User: The target is a C3H1-type domain-containing protein from Scylla paramamosain: MVKRYYCDFCDCSYPYSDEAFKKHRTGHHHIKQRRAHYDKFKNARERLEDEAKKSKCRRFLSGQECSFGDSCVFSHLTQAGTEALQQLALEEERQERKMQIPTAQRRT
The starting design is a 77-residue minibinder: SNHMKKARLIKRLKKLVKEGMAKVEKAEDDKLADDLEDAINNASLAIEMAEDEEGPYEYSIKSLKKNIKRLMKLIAQ

Modelled complex:
Amino acid sequence: MVKRYYCDFCDCSYPYSDEAFKKHRTGHHHIKQRRAHYDKFKNARERLEDEAKKSKCRRFLSGQECSFGDSCVFSHLTQAGTEALQQLALEEERQERKMQIPTAQRRT
Amino acid sequence: SNHMKKARLIKRLKKLVKEGMAKVEKAEDDKLADDLEDAINNASLAIEMAEDEEGPYEYSIKSLKKNIKRLMKLIAQ
């Protein structure tokens, strides 16, 4: 039986060896997939907070392409995008309150 | 040791990233601003790779030094 590592972030397998493990974990693709995985679990409020910490990407916000996309350390969030994300955060927070209604109320 | 050398390079590169971000914000030359943004993004990847303690130390040290040299050059402009 040939033993292999499996990476849930990349949805792939690679040889069960220290060299392959280290090469995979430091790979550009793995890092981007890992970032994307944890980004999925951020709600709109968390995304707003993270974007507020970033300086604006001058190139992207001036209408040019930025090859770093979602992985860019500069923010690609426009003012209109910020406002839309704020409304989504309010809606998500409203829905979370509904899901936490006490069990007695839910049985009406 | 290589662990001590790598940690010092990471700290230095993180400092240069902060300096570069400040320079991008104030830059009047669009080419310099674009080059700085690219270098800062590449430095972020190099830092993340180096902070994975199970990675190959020699490659991480080389990558950190390359990114430090590039950012220092751009910041000096």
């Amino acid at each position: 039986m040939v033993k292999r590592y499996y990476c849930d972030f990349c949805d792939c397998s690679y040889p069960y060896s220290d060299e392959a493990f280290k090469k995979h974990r430091t790979g550009h693709h793995h890092i981007k997939q890992r970032r994307a995985h944890y980004d999925k679990f951020k709600n709109a409020r968390e995304r707003l907070e993270d974007e507020a910490k970033k300086s604006k990407c001058r190139r992207f916000l001036s209408g040019q392409e930025c090859s770093f996309g979602d992985s860019c350390v500069f923010s690609h969030l426009t003012q209109a995008g910020t406002e839309a994300l704020q409304q989504l955060a309010l809606e998500e927070e409203r829905q979370e309150r509904k899901m936490q209604i006490p069990t007695a109320q839910r049985r009406t | 040791s290589n662990h001590m050398k790598k940690a010092r390079l990471i700290k230095r590169l993180k400092k240069l990233v902060k300096e570069g971000m400040a320079k991008v914000e104030k830059a009047e030359d669009d080419k310099l601003a674009d080059d700085l943004e690219d270098a800062i993004n590449n430095a972020s990847l190099a830092i993340e790779m180096a902070e994975d303690e199970e990675g190959p130390y020699e490659y991480s040290i080389k990558s950190l030094k390359k990114n430090i040299k590039r950012l220092m050059k751009l910041i000096a402009q």
Where do they meet?

Reply: Mostly along the binder's second helix. It faces a helical stretch of the target, including Arg25, His28, Ile31, Arg34 and Arg35, and a loop-rich region around Arg58, Arg59, Phe68, Val73 and Phe74. The structures and outcomes here are predictions, with no measured affinities behind them. Each step makes substitutions in the reference, the best binder so far.

User: Does Glu48→Pro strengthen or weaken the complex?

Reply: It is predicted to weaken it. In helix 2, Glu48 packs against target Ile31 and forms salt bridges with Arg34 and Arg35. Proline only rests against Arg34 and, lacking a backbone NH, probably strains the helix.

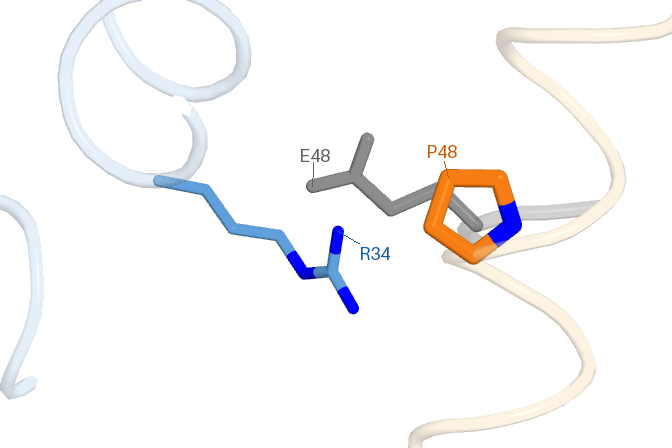
Glu48→Pro near target Arg34, with the old binder overlaid on the new pose, the old side chain gray, the new one orange and target residues blue. In every panel, a dashed line is a polar contact in that particular model; the text follows the consensus of the predictions, so the two can differ.

User: Should Asp52→Asn be avoided?

Reply: Yes, predicted binding drops. This loop aspartate pairs with target Arg25, whereas asparagine only grazes Arg34 and Tyr38. Losing a negative charge beside these arginines is the likely cost.

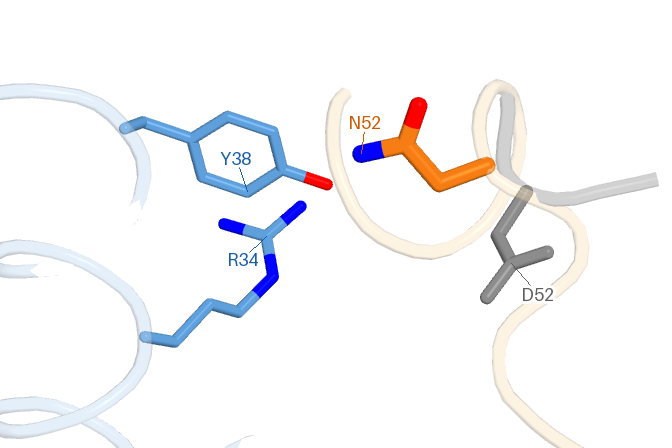
Asp52→Asn near target Arg34 and Tyr38, with the old binder overlaid on the new pose.

User: How does Ala33→Trp + Glu48→Tyr alter the interaction?

Reply: The modelled interaction is about the same, so the reference stays. In helix 2, Trp33 lies against target Arg58 as alanine does. Tyr48 gives up both salt bridges but packs against target Arg34 and hydrogen-bonds to His30. New contacts, including binder Asp34 with target Arg59, may offset the loss.

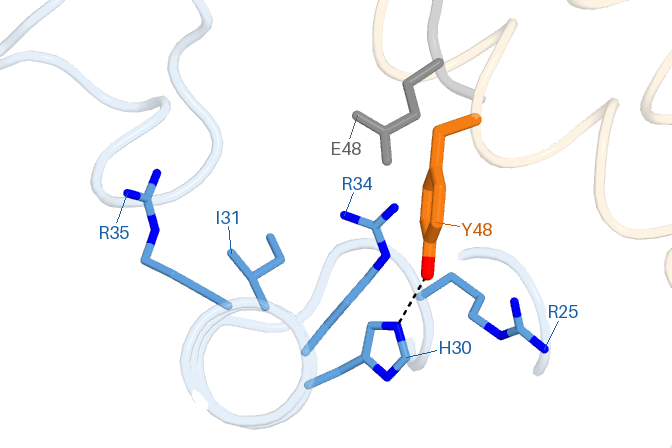
Glu48→Tyr with target Arg25, His30, Ile31, Arg34 and Arg35.

User: Does Asn42→Tyr strengthen or weaken the complex?

Reply: It is predicted to strengthen it, and Tyr42 enters the reference. Asparagine in helix 2 hardly reaches target Phe68, while tyrosine packs against both Phe68 and His28. Its ring plausibly fills space beside those two rings.

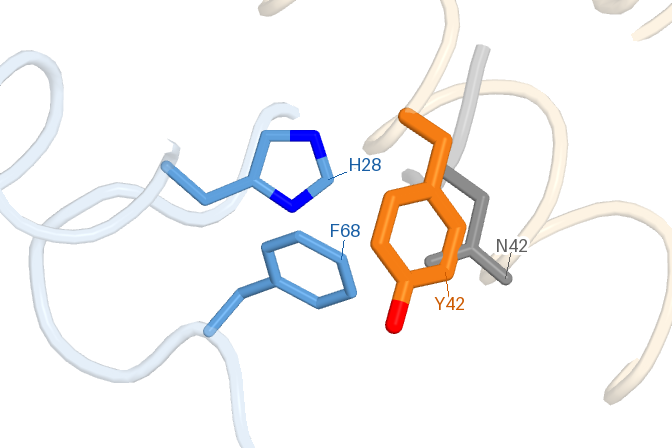
Asn42→Tyr with target His28 and Phe68.

User: Should Asn41→Ile be avoided?

Reply: Yes, predicted binding drops sharply. Asn41, in helix 2, nestles against target Phe68, Cys72 and Val73 and hydrogen-bonds to the Val73 backbone. Isoleucine still packs, but cannot make that bond. The pose shifts and binder Val24 and Ala27 lose their hold on target Arg58, suggesting that the amide positions the binder.

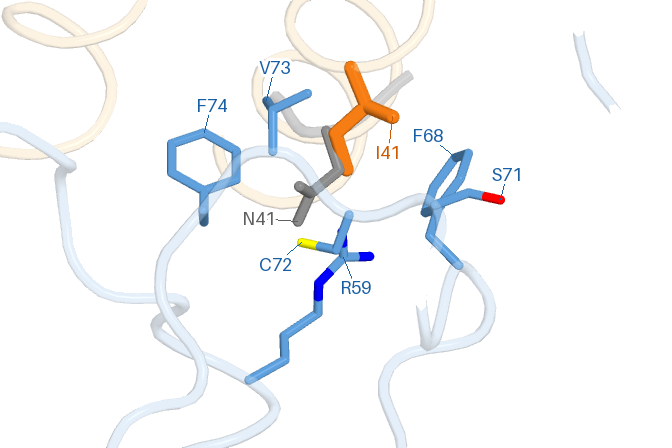
Asn41→Ile with target Arg59, Phe68, Ser71, Cys72, Val73 and Phe74.

User: How does Ser44→Gly + Glu48→Ile alter the interaction?

Reply: The predicted interaction is diminished. In helix 2, glycine drops serine's hydrogen bonds to target Arg35, while Ile48 keeps the packing on Ile31 and Arg35 but loses both salt bridges. Arg35 thus loses two polar partners, though either substitution could be responsible.

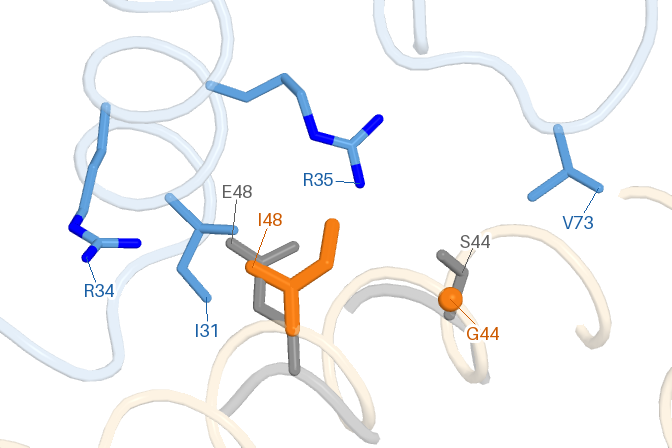
Ser44→Gly + Glu48→Ile with target Ile31, Arg34, Arg35 and Val73.

User: Does Glu37→Met strengthen or weaken the complex?

Reply: Neither, by prediction, so Glu37 stays. This helix 2 glutamate hydrogen-bonds to the backbone of target Arg58 and packs against Phe74. Methionine trades the bond for packing on Cys57 and Arg59, apparently an even exchange.

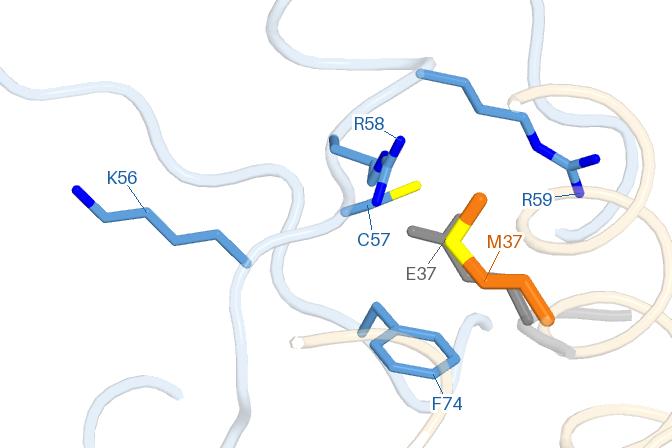
Glu37→Met with target Lys56, Cys57, Arg58, Arg59 and Phe74.

User: Should Val24→Leu + Ala27→Leu be avoided?

Reply: Yes, modelled binding falls. Val24 in helix 1 and Ala27 in the following loop both make backbone hydrogen bonds with target Arg58. Both bonds disappear, although Leu24 still meets target Phe74. Extra bulk at either position may displace this turn.

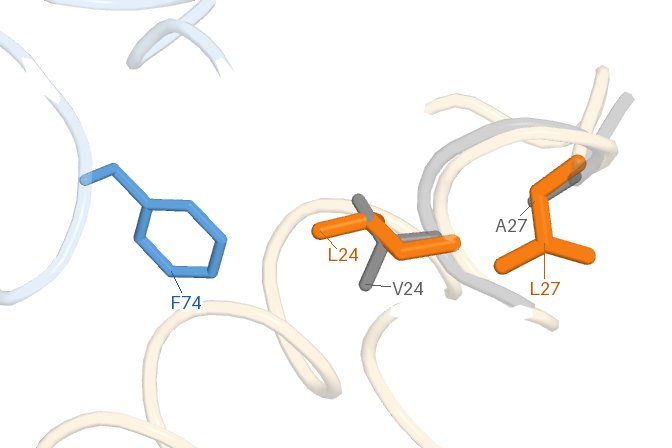
Val24→Leu + Ala27→Leu near target Phe74, with the old binder overlaid on the new pose.

User: How does Asp34→Glu alter the interaction?

Reply: The predicted interaction is enhanced, and Glu34 joins the reference. Aspartate in helix 2 only brushes target Arg59. Glutamate packs along it and hydrogen-bonds to Gln64, while binder Glu37 gains a bond to the Arg59 backbone. The charge is unchanged, so longer reach probably matters.

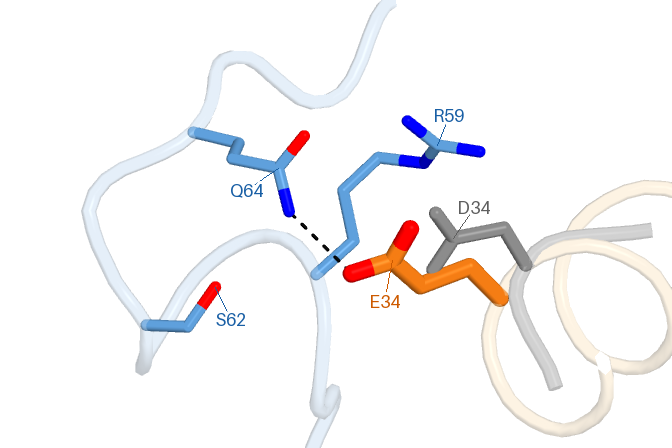
Asp34→Glu with target Arg59, Ser62 and Gln64.

User: Does Met21→Asp + Ala33→Ile strengthen or weaken the complex?

Reply: It is predicted to weaken it greatly, leaving no reliable placement for the binder. In the reference, Met21 of helix 1 covers target Phe74 and Ala33 sits against Arg58. A charge beside that ring could be costly, as could a β-branched residue at 33, but the effects cannot be separated.

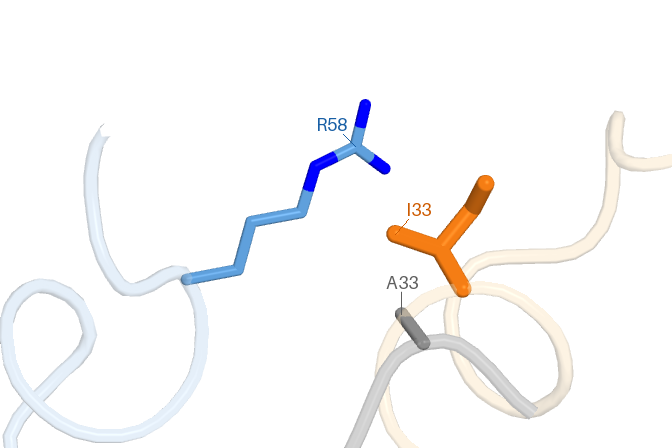
Ala33→Ile with target Arg58.

User: Should Ile40→Val + Glu54→Lys be avoided?

Reply: Yes, expected binding falls steeply. Shortening Ile40 in helix 2 keeps target Phe74 but loses Val73. Lysine in the loop forfeits Glu54's salt bridge with target Arg25 and finds no stable partner. Charge repulsion and thinner packing may both contribute.

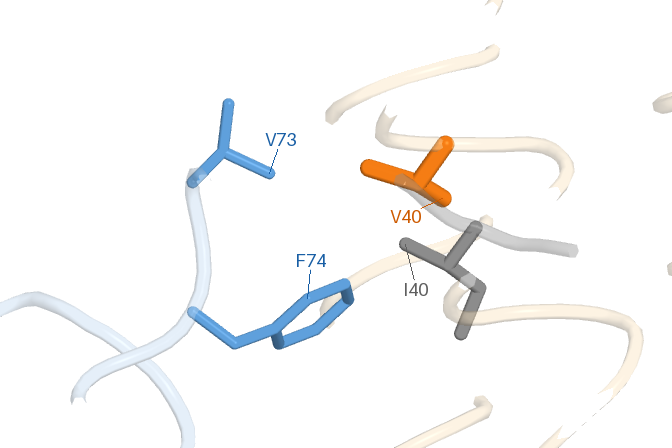
Ile40→Val with target Val73 and Phe74.

User: How does Tyr42→Trp alter the interaction?

Reply: The computed interaction is diminished. Tryptophan keeps target Phe68 but loses His28, and binder Glu48 slips off target Ile31. The larger ring seems to fit less well than tyrosine.

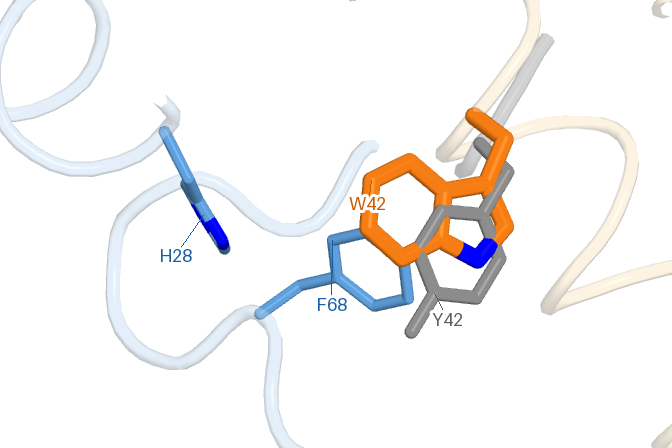
Tyr42→Trp with target His28 and Phe68.

User: Does Ser44→Leu + Pro56→Thr strengthen or weaken the complex?

Reply: It is predicted to weaken it considerably. Leu44 exchanges hydrogen bonds with target Arg35 for packing on Val73. In the loop, Pro56 rests on target Lys22 and Thr26, but threonine keeps only Lys22. Lost polar contacts or a looser loop could account for the drop.

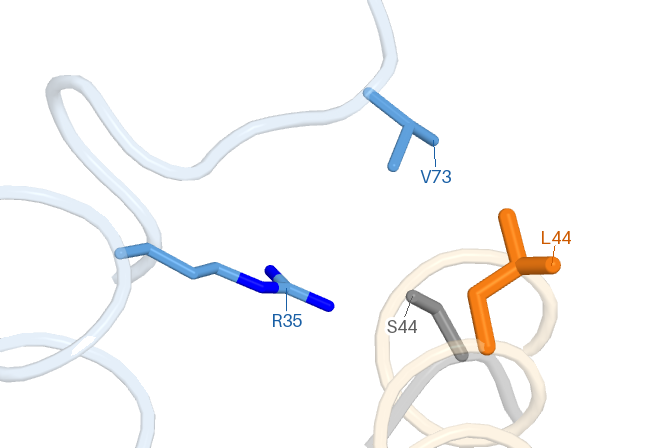
Ser44→Leu with target Arg35 and Val73.

User: Should Asp30→Asn + Glu48→Arg be avoided?

Reply: Yes, predicted binding drops heavily. In helix 2, Asn30 reduces a salt bridge with target Arg58 to a hydrogen bond. Arg48 abandons target Ile31, Arg34 and Arg35 and just skims Val73. Both substitutions make the binder more positive opposite arginines, probably an unfavorable match.

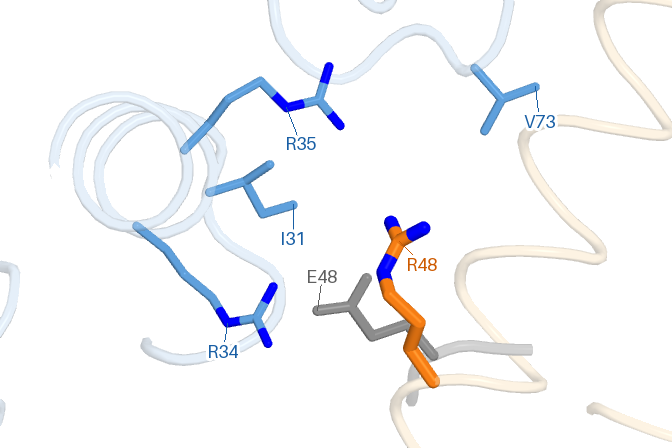
Glu48→Arg with target Ile31, Arg34, Arg35 and Val73.

User: How does Ile40→Met + Tyr42→Phe alter the interaction?

Reply: The modelled interaction is diminished. Met40 keeps target Phe74 but loses Val73, while Phe42 retains both His28 and Phe68. The contacts point toward position 40, though the missing tyrosine hydroxyl could also matter.

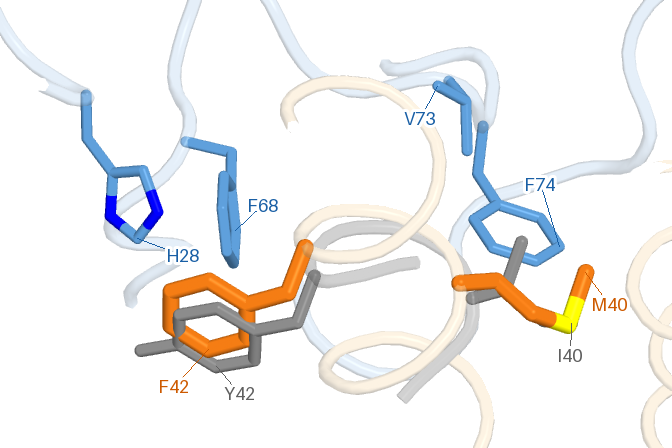
Ile40→Met + Tyr42→Phe with target His28, Phe68, Val73 and Phe74.

User: Does Asn41→Tyr strengthen or weaken the complex?

Reply: It is predicted to weaken it severely, and no trustworthy pose emerges. Tyrosine is probably too large to reproduce asparagine's close fit and its bond to the backbone of target Val73.

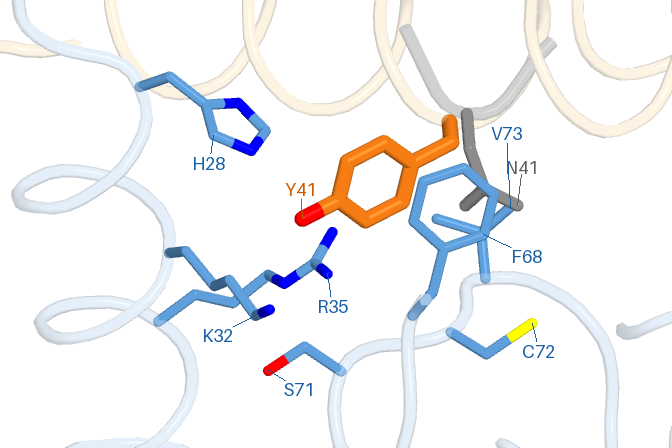
Asn41→Tyr with target His28, Lys32, Arg35, Phe68, Ser71, Cys72 and Val73.

User: Should Gly55→Ala + Ser60→Ala be avoided?

Reply: No, predicted binding rises, and both enter the reference. Loop position 55 goes from no stable contact to lightly touching target Arg25 and Thr26, while position 60 in helix 3 has no lasting contact either way. Binder Met49 gains packing on target Ile31, and binder Glu54 on target Arg25. Direct contacts explain little here; the alanines may steady the loop and helix.

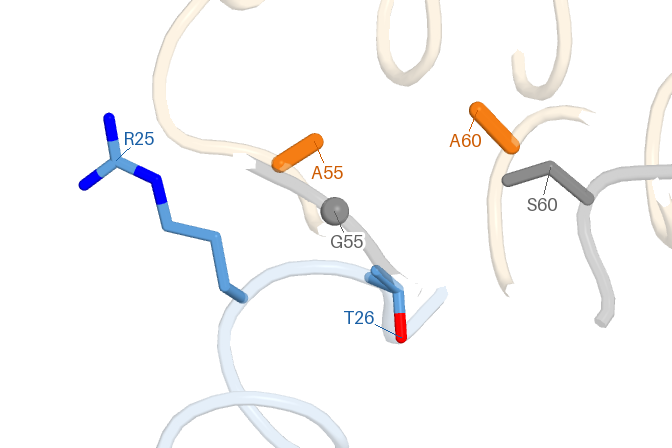
Gly55→Ala + Ser60→Ala with target Arg25 and Thr26.

User: How does Asn41→Val alter the interaction?

Reply: The predicted interaction is greatly diminished, with no dependable pose. Valine is close to asparagine in size, so bulk alone is an unlikely cause. Like isoleucine and tyrosine, it lacks the amide that bonds to the backbone of target Val73.

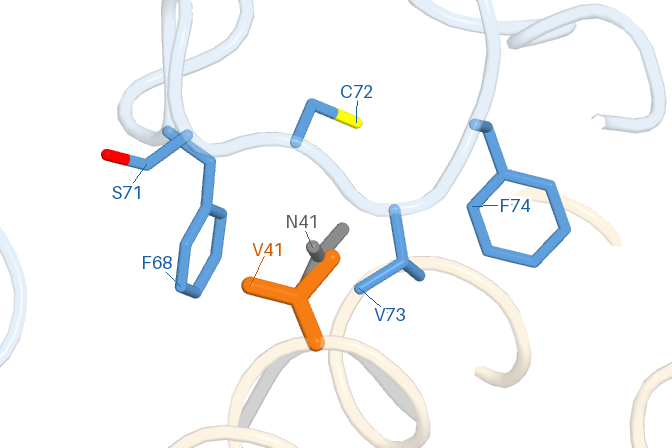
Asn41→Val overlaid on the earlier design's pose, with target Phe68, Ser71, Cys72, Val73 and Phe74.

User: Does Asp29→Leu + Ser44→Gly strengthen or weaken the complex?

Reply: It is predicted to weaken it sharply, and the binder's placement becomes uncertain. In the reference, loop residue Asp29 only grazes target Arg58, while Ser44 hydrogen-bonds to Arg35. Every step replacing Ser44 fares worse, but always alongside another substitution, so its importance remains an inference.

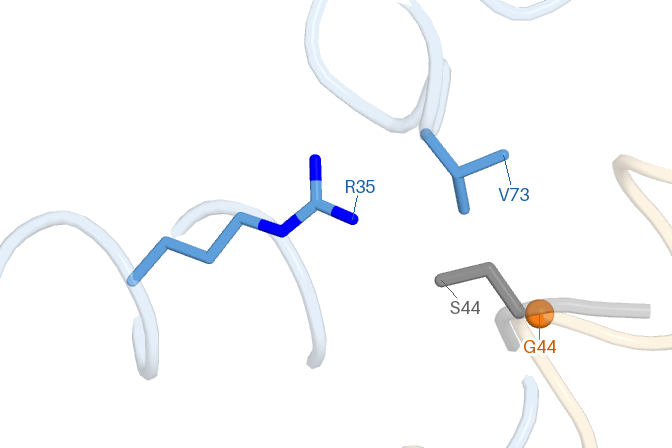
Ser44→Gly with target Arg35 and Val73.

User: Which design is best overall?

Reply: The one carrying Asp34→Glu + Asn42→Tyr + Gly55→Ala + Ser60→Ala. It is predicted to bind far better than the start, with a confidently modelled interface.
Its sequence is: SNHMKKARLIKRLKKLVKEGMAKVEKAEDDKLAEDLEDAINYASLAIEMAEDEEAPYEYAIKSLKKNIKRLMKLIAQ

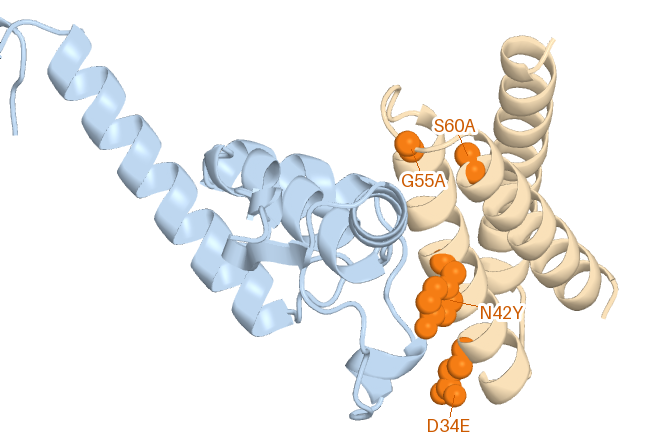
The final complex, with the target pale blue, the binder pale orange and side chains that differ from the start as orange spheres.

User: What does this target want from a binder?

Reply: The predictions favor a helix with Asn41 bonded to the target's Val73 backbone and Tyr42 against its His28 and Phe68. Binder Met21, Val24 and Ile40 cover target Phe74, while binder Leu45 and Met49 meet target Ile31.

Around that core, they favor acidic side chains facing the target's arginines: binder Asp30 at Arg58, Glu34 and Asp38 at Arg59, Glu48 at Arg34 and Arg35, and Asp52 and Glu54 at Arg25. Ser44 adds a hydrogen bond to target Arg35, and the alanines at 55 and 60 help as a pair. Position 37 tolerates methionine, and Trp33 with Tyr48 is neutral.

They disfavor replacing Asn41, tryptophan at 42, proline at 48 and neutralizing Asp52. Less certainly, because the evidence comes from paired substitutions, they disfavor positive charges at 48 or 54, extra bulk at 24 and 27, and replacing Met21, Ile40 or Ser44.